Designing a nanobody against ribosomal protein bS6

The target is bS6, a protein of the small ribosomal subunit, from Verrucomicrobiota.

Target sequence: MTATASNYKATFILDTRGREESVDDLVEGLKAELASVGAEVTAVENIGRQDFVRTPDVKYTAGVYVQYDFTGSPETPAAVLEKLRLNKLVSHKMIQKA

Starting nanobody: QVKLEESGGGLVQAGGSLRLSCAASERISGDYAMAWFRQAPGAEREFVAVIRWLIGFPYYADSVKGRFTISRDNAKVTVYLQMNNLKREDTAVYFCAVKLDGDVILEDEYFDYWGQGTQVTVSS

Structure prediction before any mutation:
């Protein structure tokens, strides 16, 4: 059997403005979203709040950076981006092969 | 159609430094990303560093973290790669690339525009 699973790291920037949920709750919710498209999360790191150098919106000046390590197929990174395309919590998404 | 022009490559001794530049032919709108990839002889092209244009988020491959720094000059639509403490394994053709969408998969097949590459050779 040919192995097709690969390791990935996703970096998400969360826009937590106006949300009552804790960052931990938001992180767990996103973990479930990743699982729904076959991204098997193996680690989560809450990097924390970081200021932007330039802002896409004058009122959005910093975000919460979270990294997810996950395994999946070569199609999984694109599926994750599509799943989260309209998710307003996650303002920026970057996925790399680990 | 965006054209990318790399410069700054050359021959350098191990432990030395080089600074690569990549200039875009025209202004690019939105929250695009500019990245550096490299390809050693006989290898697949691999990710090196990326910066998101508006927020300024830099990220690096583990193999270059702490030695390379990516930066940008918004006024010129130019990205730089400062390469310090160069090693023989850094020898490669370095390519500049642009991804127009702000969401990025750091694999070469997902990038929209590519430069022609600039050779970096690190001698012992």
């Amino acid at each position: 059997m040919t192995a097709t699973a690969s390791n990935y790291k996703a970096t998400f920037i969360l826009d937590t403005r106006g949300r009552e949920e804790s960052v931990d709750d938001l992180v767990e919710g996103l973990k479930a979203e990743l699982a729904s498209v076959g991204a098997e999360v193996t680690a989560v790191e809450n990097i924390g709040r970081q200021d932007f150098v330039r802002t896409p919106d004058v009122k959005y000046t910093a975000g919460v950076y979270v990294q997810y390590d996950f395994t999946g197929s070569p199609e999984t990174p694109a599926a994750v981006l599509e799943k989260l395309r309209l998710n307003k919590l996650v303002s920026h998404k970057m996925i790399q092969k680990a | 159609q965006v054209k990318l022009e790399e410069s700054g490559g050359g021959l350098v001794q191990a432990g030395g430094s080089l600074r690569l530049s990549c200039a875009a032919s025209e202004r690019i709108s939105g929250d695009y990303a500019m990245a550096w990839f490299r390809q050693a002889p006989g290898a697949e092209r691999e990710f090196v560093a990326v910066i998101r244009w508006l927020i300024g988020f830099p990220y690096y491959a583990d193999s270059v973290k702490g030695r390379f720094t990516i930066s940008r000059d918004n006024a010129k639509v130019t990205v730089y790669l400062q390469m310090n403490n160069l090693k023989r394994e850094d020898t490669a053709v370095y390519f500049c690339a642009v991804k127009l969408d702000g969401d990025v998969i750091l694999e070469d097949e997902y990038f929209d525009y590519w430069g022609q590459g600039t050779q970096v050779t690190v001698s012992s």

The site spans target strands (including I13, Y65, Q67 and S91 to K97), a loop running through F52 to Y60, and helical residues P77 and L81. Numbering is sequential along each chain, without an antibody scheme. All structures and effects on binding here are computational predictions, not measurements. Changes are always in the nanobody, and each variant is built on and compared with the current lead, initially the starting design.

Problem. CDR2 residue L54 shares a backbone hydrogen bond with target R54 and touches target P56. In CDR3, D103 contacts target L81 and holds target K93 by a salt bridge and a hydrogen bond to its backbone. What does L54A+D103Y do?

Solution. The variant ranks far lower, and no reliable complex is predicted. Either change, or both, could be responsible.

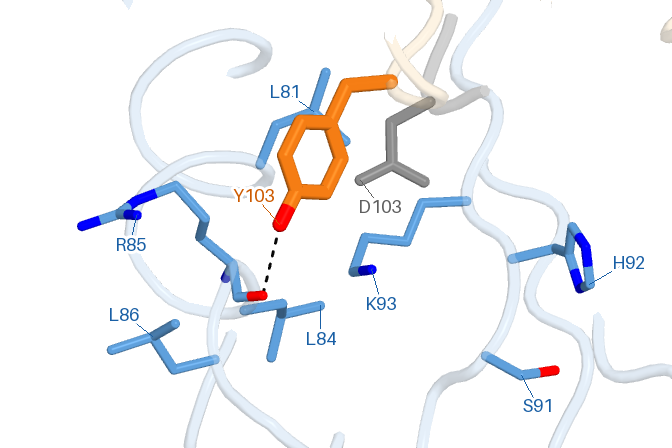
D103Y near target L81, H92 and K93, with the old side chain gray, the new one orange and target residues blue. The close-ups each come from a single predicted structure, whose polar contacts are dashed; the text goes by what most predictions agree on, which may be fewer bonds.

Problem. What about D103L alone, putting a similarly sized hydrocarbon beside target L81 and K93?

Solution. Computed binding drops steeply, again without a dependable binding arrangement. Leucine can form neither the salt bridge nor the side-chain hydrogen bond, so polar pairing with K93 probably matters.

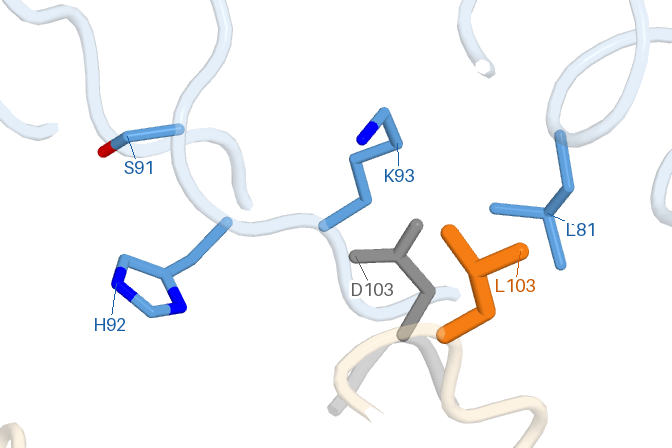
D103L with target L81, S91, H92 and K93.

Problem. P58, in CDR2, makes no consistent contact with the target. How does P58T fare?

Solution. It comes out ahead in the prediction and becomes the current lead. T58 has no regular partner either, but nanobody V50 now meets target M94. Removing proline's ring may let the neighbouring backbone settle differently.

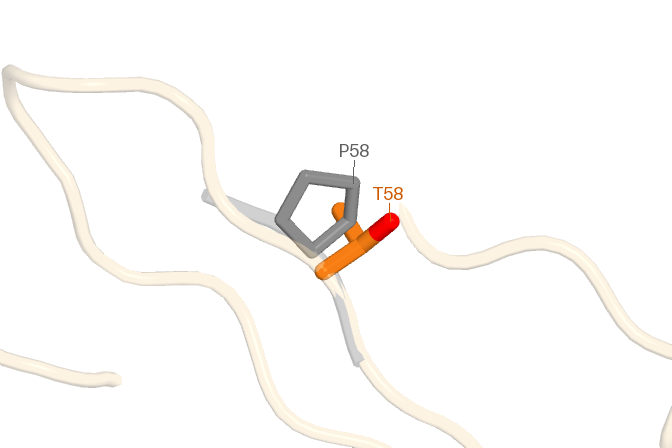
P58T, with no target residue close enough to draw.

Problem. In this lead, nanobody L54 rests against target R54 and P56 and keeps its backbone bond to R54. What does L54A do by itself?

Solution. The variant ranks lower and is dropped. The backbone bond survives, but the packing disappears, as does the contact between nanobody V50 and target M94. Alanine is probably too short to cover this part of the loop.

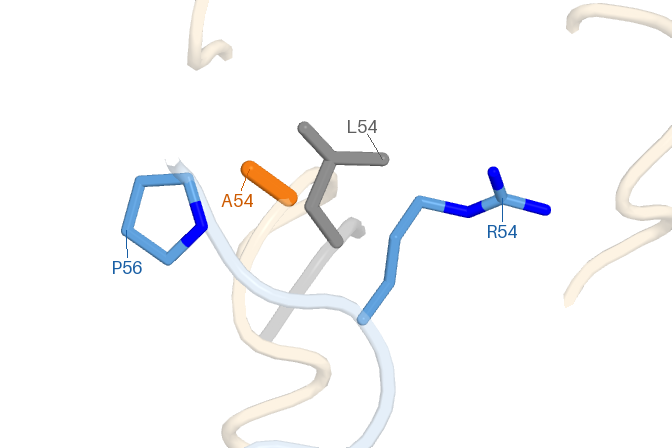
L54A with target R54 and P56.

Problem. CDR3 residue I105 lies against P77, A78 and L81 of the target helix. What follows from I105G?

Solution. It is predicted to diminish binding sharply, and the nanobody's placement becomes uncertain. Glycine likely leaves this hydrophobic patch uncovered and may also loosen the loop.

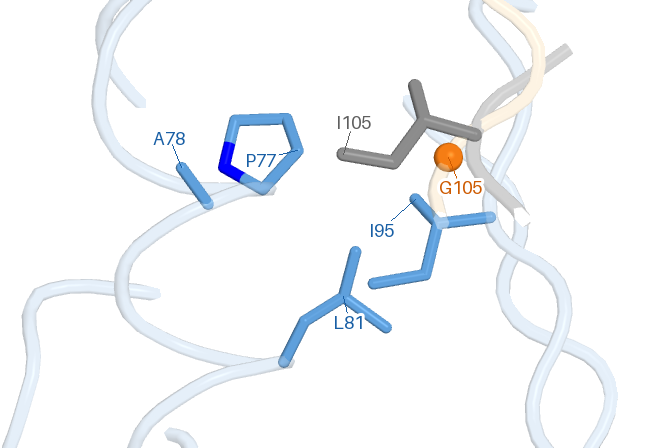
I105G with target P77, A78, L81 and I95.

Problem. R52, in CDR2, leans on target H92. Where does the shorter, neutral side chain of R52N rank?

Solution. It ranks higher and takes over as the current lead, retaining T58. N52 only grazes H92. Nanobody F57 trades target T11 for I13, nanobody R72 and E107 gain packing against target R54 and K97 respectively, and nanobody L54 loses its backbone bond. The benefit may come from this resettling, or from less positive charge near target K93.

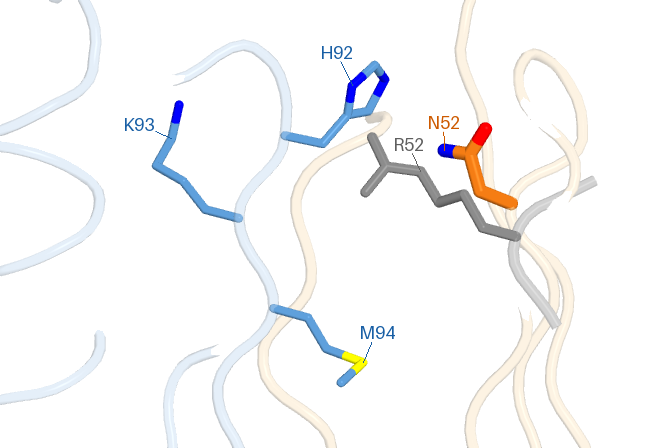
R52N with target H92, K93 and M94.

Problem. G56, in CDR2, only brushes target V53. What happens with G56R?

Solution. Computed binding goes down a long way. The arginine contacts V53, and nanobody L54 and I55 gain contacts, but F57 slips from target I13 back to T11, and the recent packing by R72 and E107 is lost. A long, charged side chain may displace CDR2 here.

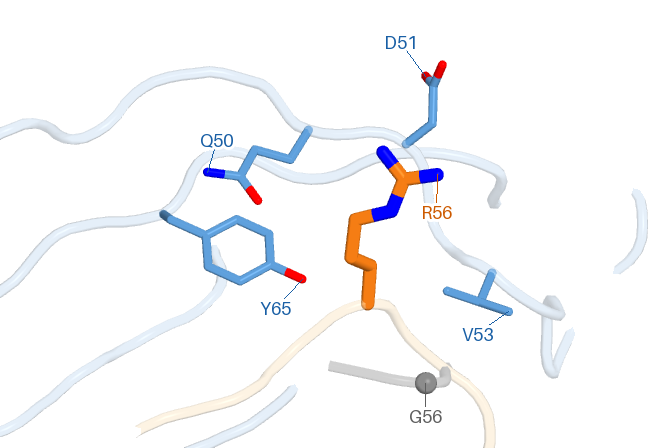
G56R with target Q50, D51, V53 and Y65.

Problem. Return to nanobody I105, on target P77, A78 and L81. What is the effect of I105S?

Solution. This variant comes out far behind in the prediction. Serine just skims target P77, L81 and I95, and nanobody D31 loses its hydrogen bond to target H92. New contacts from nanobody N52 and Y110 do not compensate. As with glycine, the helix probably lacks hydrophobic cover.

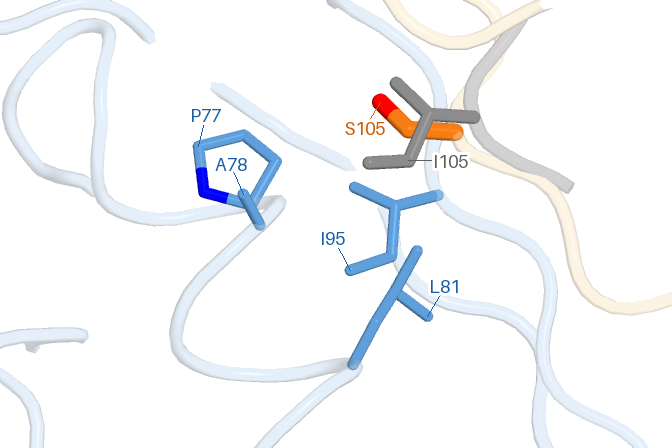
I105S with target P77, A78, L81 and I95.

Problem. Y110, in CDR3, has no lasting target partner in the current lead. What does Y110I bring?

Solution. It ranks much lower. I110 also stays clear of the target, and nanobody E107 loses its packing against target K97. The contacts hardly explain so large a fall.

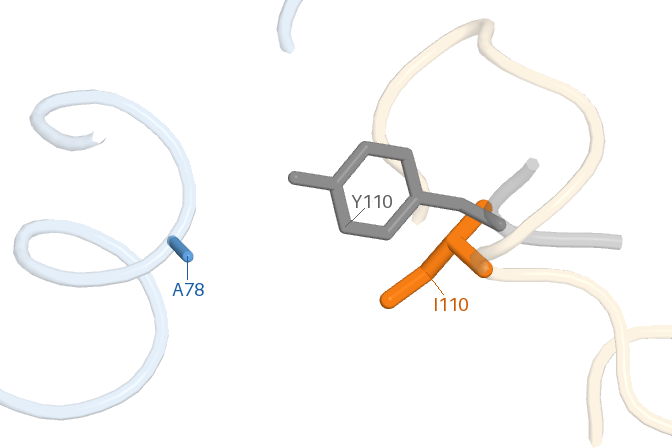
Y110I with target A78.

Problem. D31, in CDR1, hydrogen-bonds to target H92. How does D31A compare?

Solution. Computed binding falls heavily. Alanine makes no stable contact and nothing else shifts, which suggests that the bond to H92 is important.

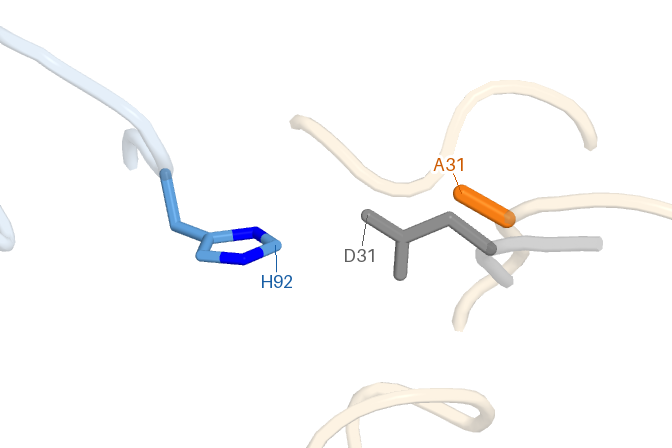
D31A with target H92.

Problem. Consider nanobody Y110 again, still without a target partner. What about Y110L?

Solution. It ranks about level, so the current lead stays. L110 has no regular contact. CDR2 gains contacts with target V53 and Y60, while nanobody R72 leaves the like-charged target R54 and nanobody L106 leaves target M94. Since leucine is tolerated, isoleucine's branching next to the backbone may be what disturbs CDR3.

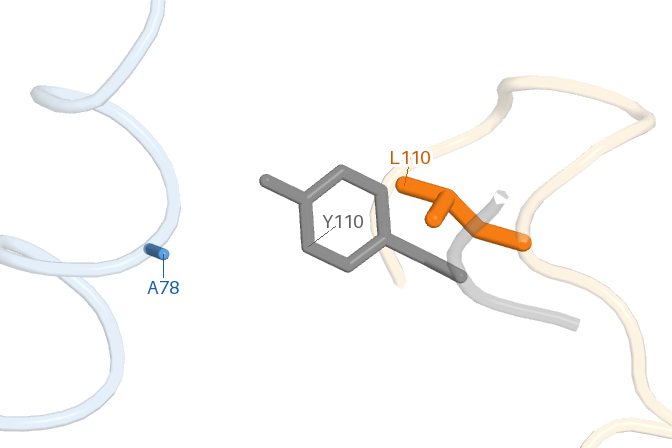
Y110L with target A78.

Problem. Nanobody G56 lightly meets target V53, while F57 nestles against target I13, Y65 and M94. What does G56T+F57G do?

Solution. The pair is predicted to diminish binding and is not kept. T56 contacts target V53 and R54, including through backbone hydrogen bonds, and nanobody I55 and N74 gain partners. G57, however, only skims Y65. Losing the aromatic ring plausibly outweighs the gains, though the two changes are not separated.

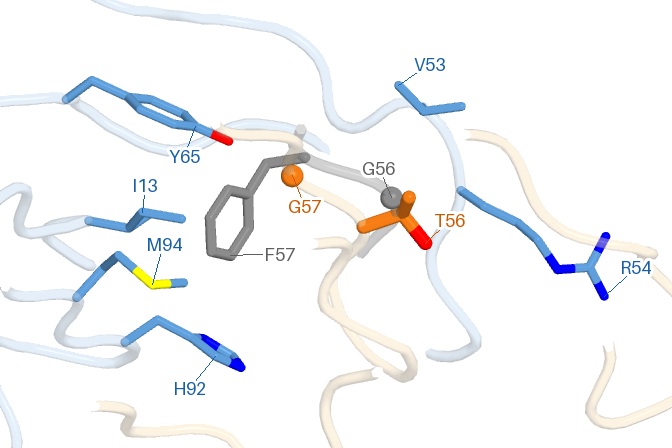
G56T+F57G with target I13, V53, R54, Y65, H92 and M94.

Problem. Nanobody F57 sits on that same patch, and CDR3 residue E107 lies against target K97. How does F57Y+E107D fare?

Solution. Computed binding goes up, and both changes join the current lead. Y57 contacts target I13, F52, H92 and M94, and D107 forms a salt bridge with K97. Nanobody G56 and T58 gain backbone hydrogen bonds to target V53 and Y65 respectively, and I55 reaches target Y60. Nanobody R72 leaves target R54, and L106 leaves target M94. A better-seated ring, the charge pairing, or both may account for the gain.

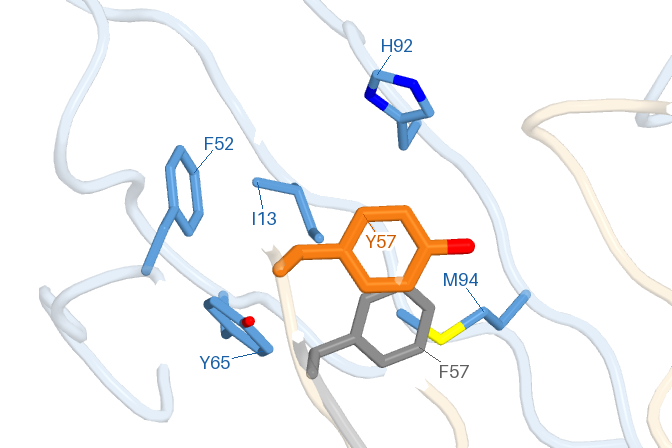
F57Y with target I13, F52, Y65, H92 and M94.

Problem. Nanobody D103 still holds target K93 through packing, a salt bridge and a hydrogen bond. What happens with the polar but neutral D103T?

Solution. The variant ranks far lower. Threonine touches target L81 and K93 but makes neither polar link, and nanobody R72 loses a hydrogen bond to target T55. Together with leucine and tyrosine, this points to a need for the carboxylate.

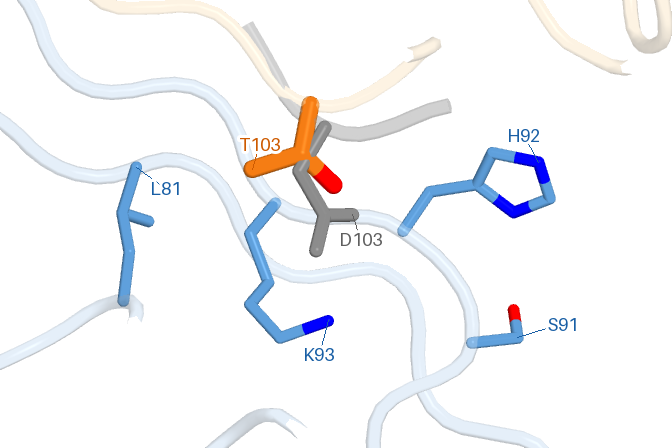
D103T with target L81, S91, H92 and K93.

Problem. CDR3 residue V104 pairs its backbone with target K93 and I95 and rests its side chain on target M94. What does the similarly shaped V104T do?

Solution. It comes out far behind in the prediction. T104 keeps those contacts and nanobody L106 regains M94, but nanobody T58 and R72 lose their hydrogen bonds to target Y65 and T55. Burying a hydroxyl against methionine may be costly.

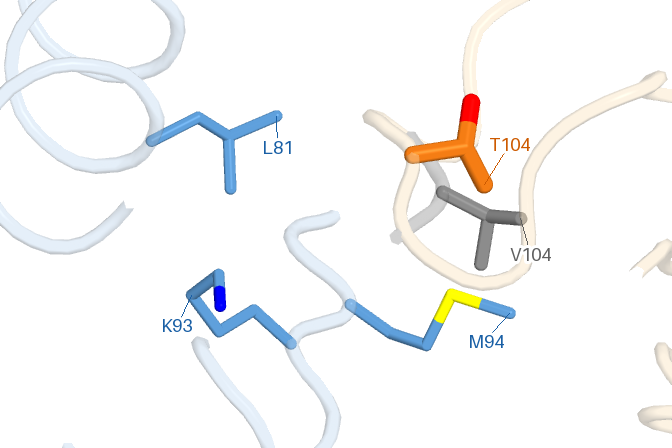
V104T with target L81, K93 and M94.

Problem. Nanobody I105 now covers target P77 and L81. What is the effect of I105V, one carbon smaller?

Solution. It is predicted to diminish binding greatly. Valine keeps P77 but misses L81, suggesting that this position needs reach as well as hydrophobicity.

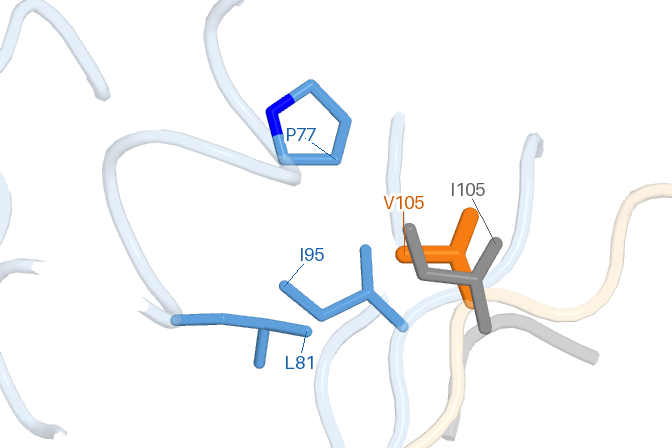
I105V with target P77, L81 and I95.

The best design overall carries R52N+F57Y+P58T+E107D. It ranks far higher than the start, and its interface is predicted with confidence.

Final nanobody: QVKLEESGGGLVQAGGSLRLSCAASERISGDYAMAWFRQAPGAEREFVAVINWLIGYTYYADSVKGRFTISRDNAKVTVYLQMNNLKREDTAVYFCAVKLDGDVILDDEYFDYWGQGTQVTVSS

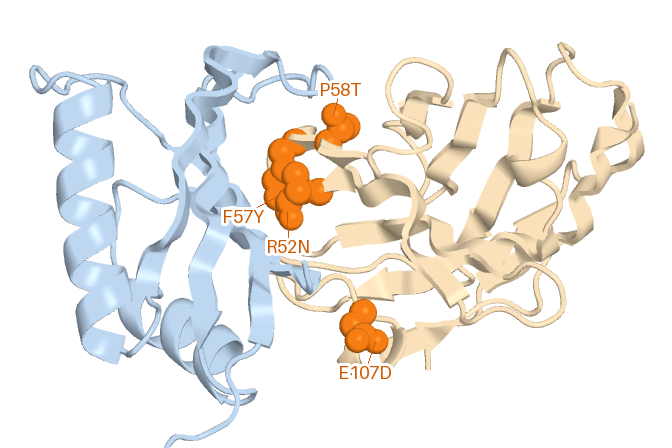
The final complex, with the target pale blue, the nanobody pale orange and side chains that differ from the start as orange spheres.

What does this target want? The predictions favor a CDR3 that pairs its backbone with target K93 and I95, with aspartate at 103 for target K93, nonpolar valine at 104 for target M94, and a full-length isoleucine at 105 for target P77 and L81. In CDR1, they favor aspartate at 31 to bond with target H92.

In CDR2, they favor asparagine over arginine at 52, threonine over proline at 58, and an aromatic ring at 57 against target I13 and M94. Tyrosine there and aspartate at 107, facing target K97, are supported only as a pair. Nanobody I55, Y59 and L106 also line the modelled interface, but were never varied.

The predictions argue against neutralizing nanobody position 31 or 103, adding polarity at 104, shrinking 54 or 105, and placing arginine at 56 or isoleucine at 110.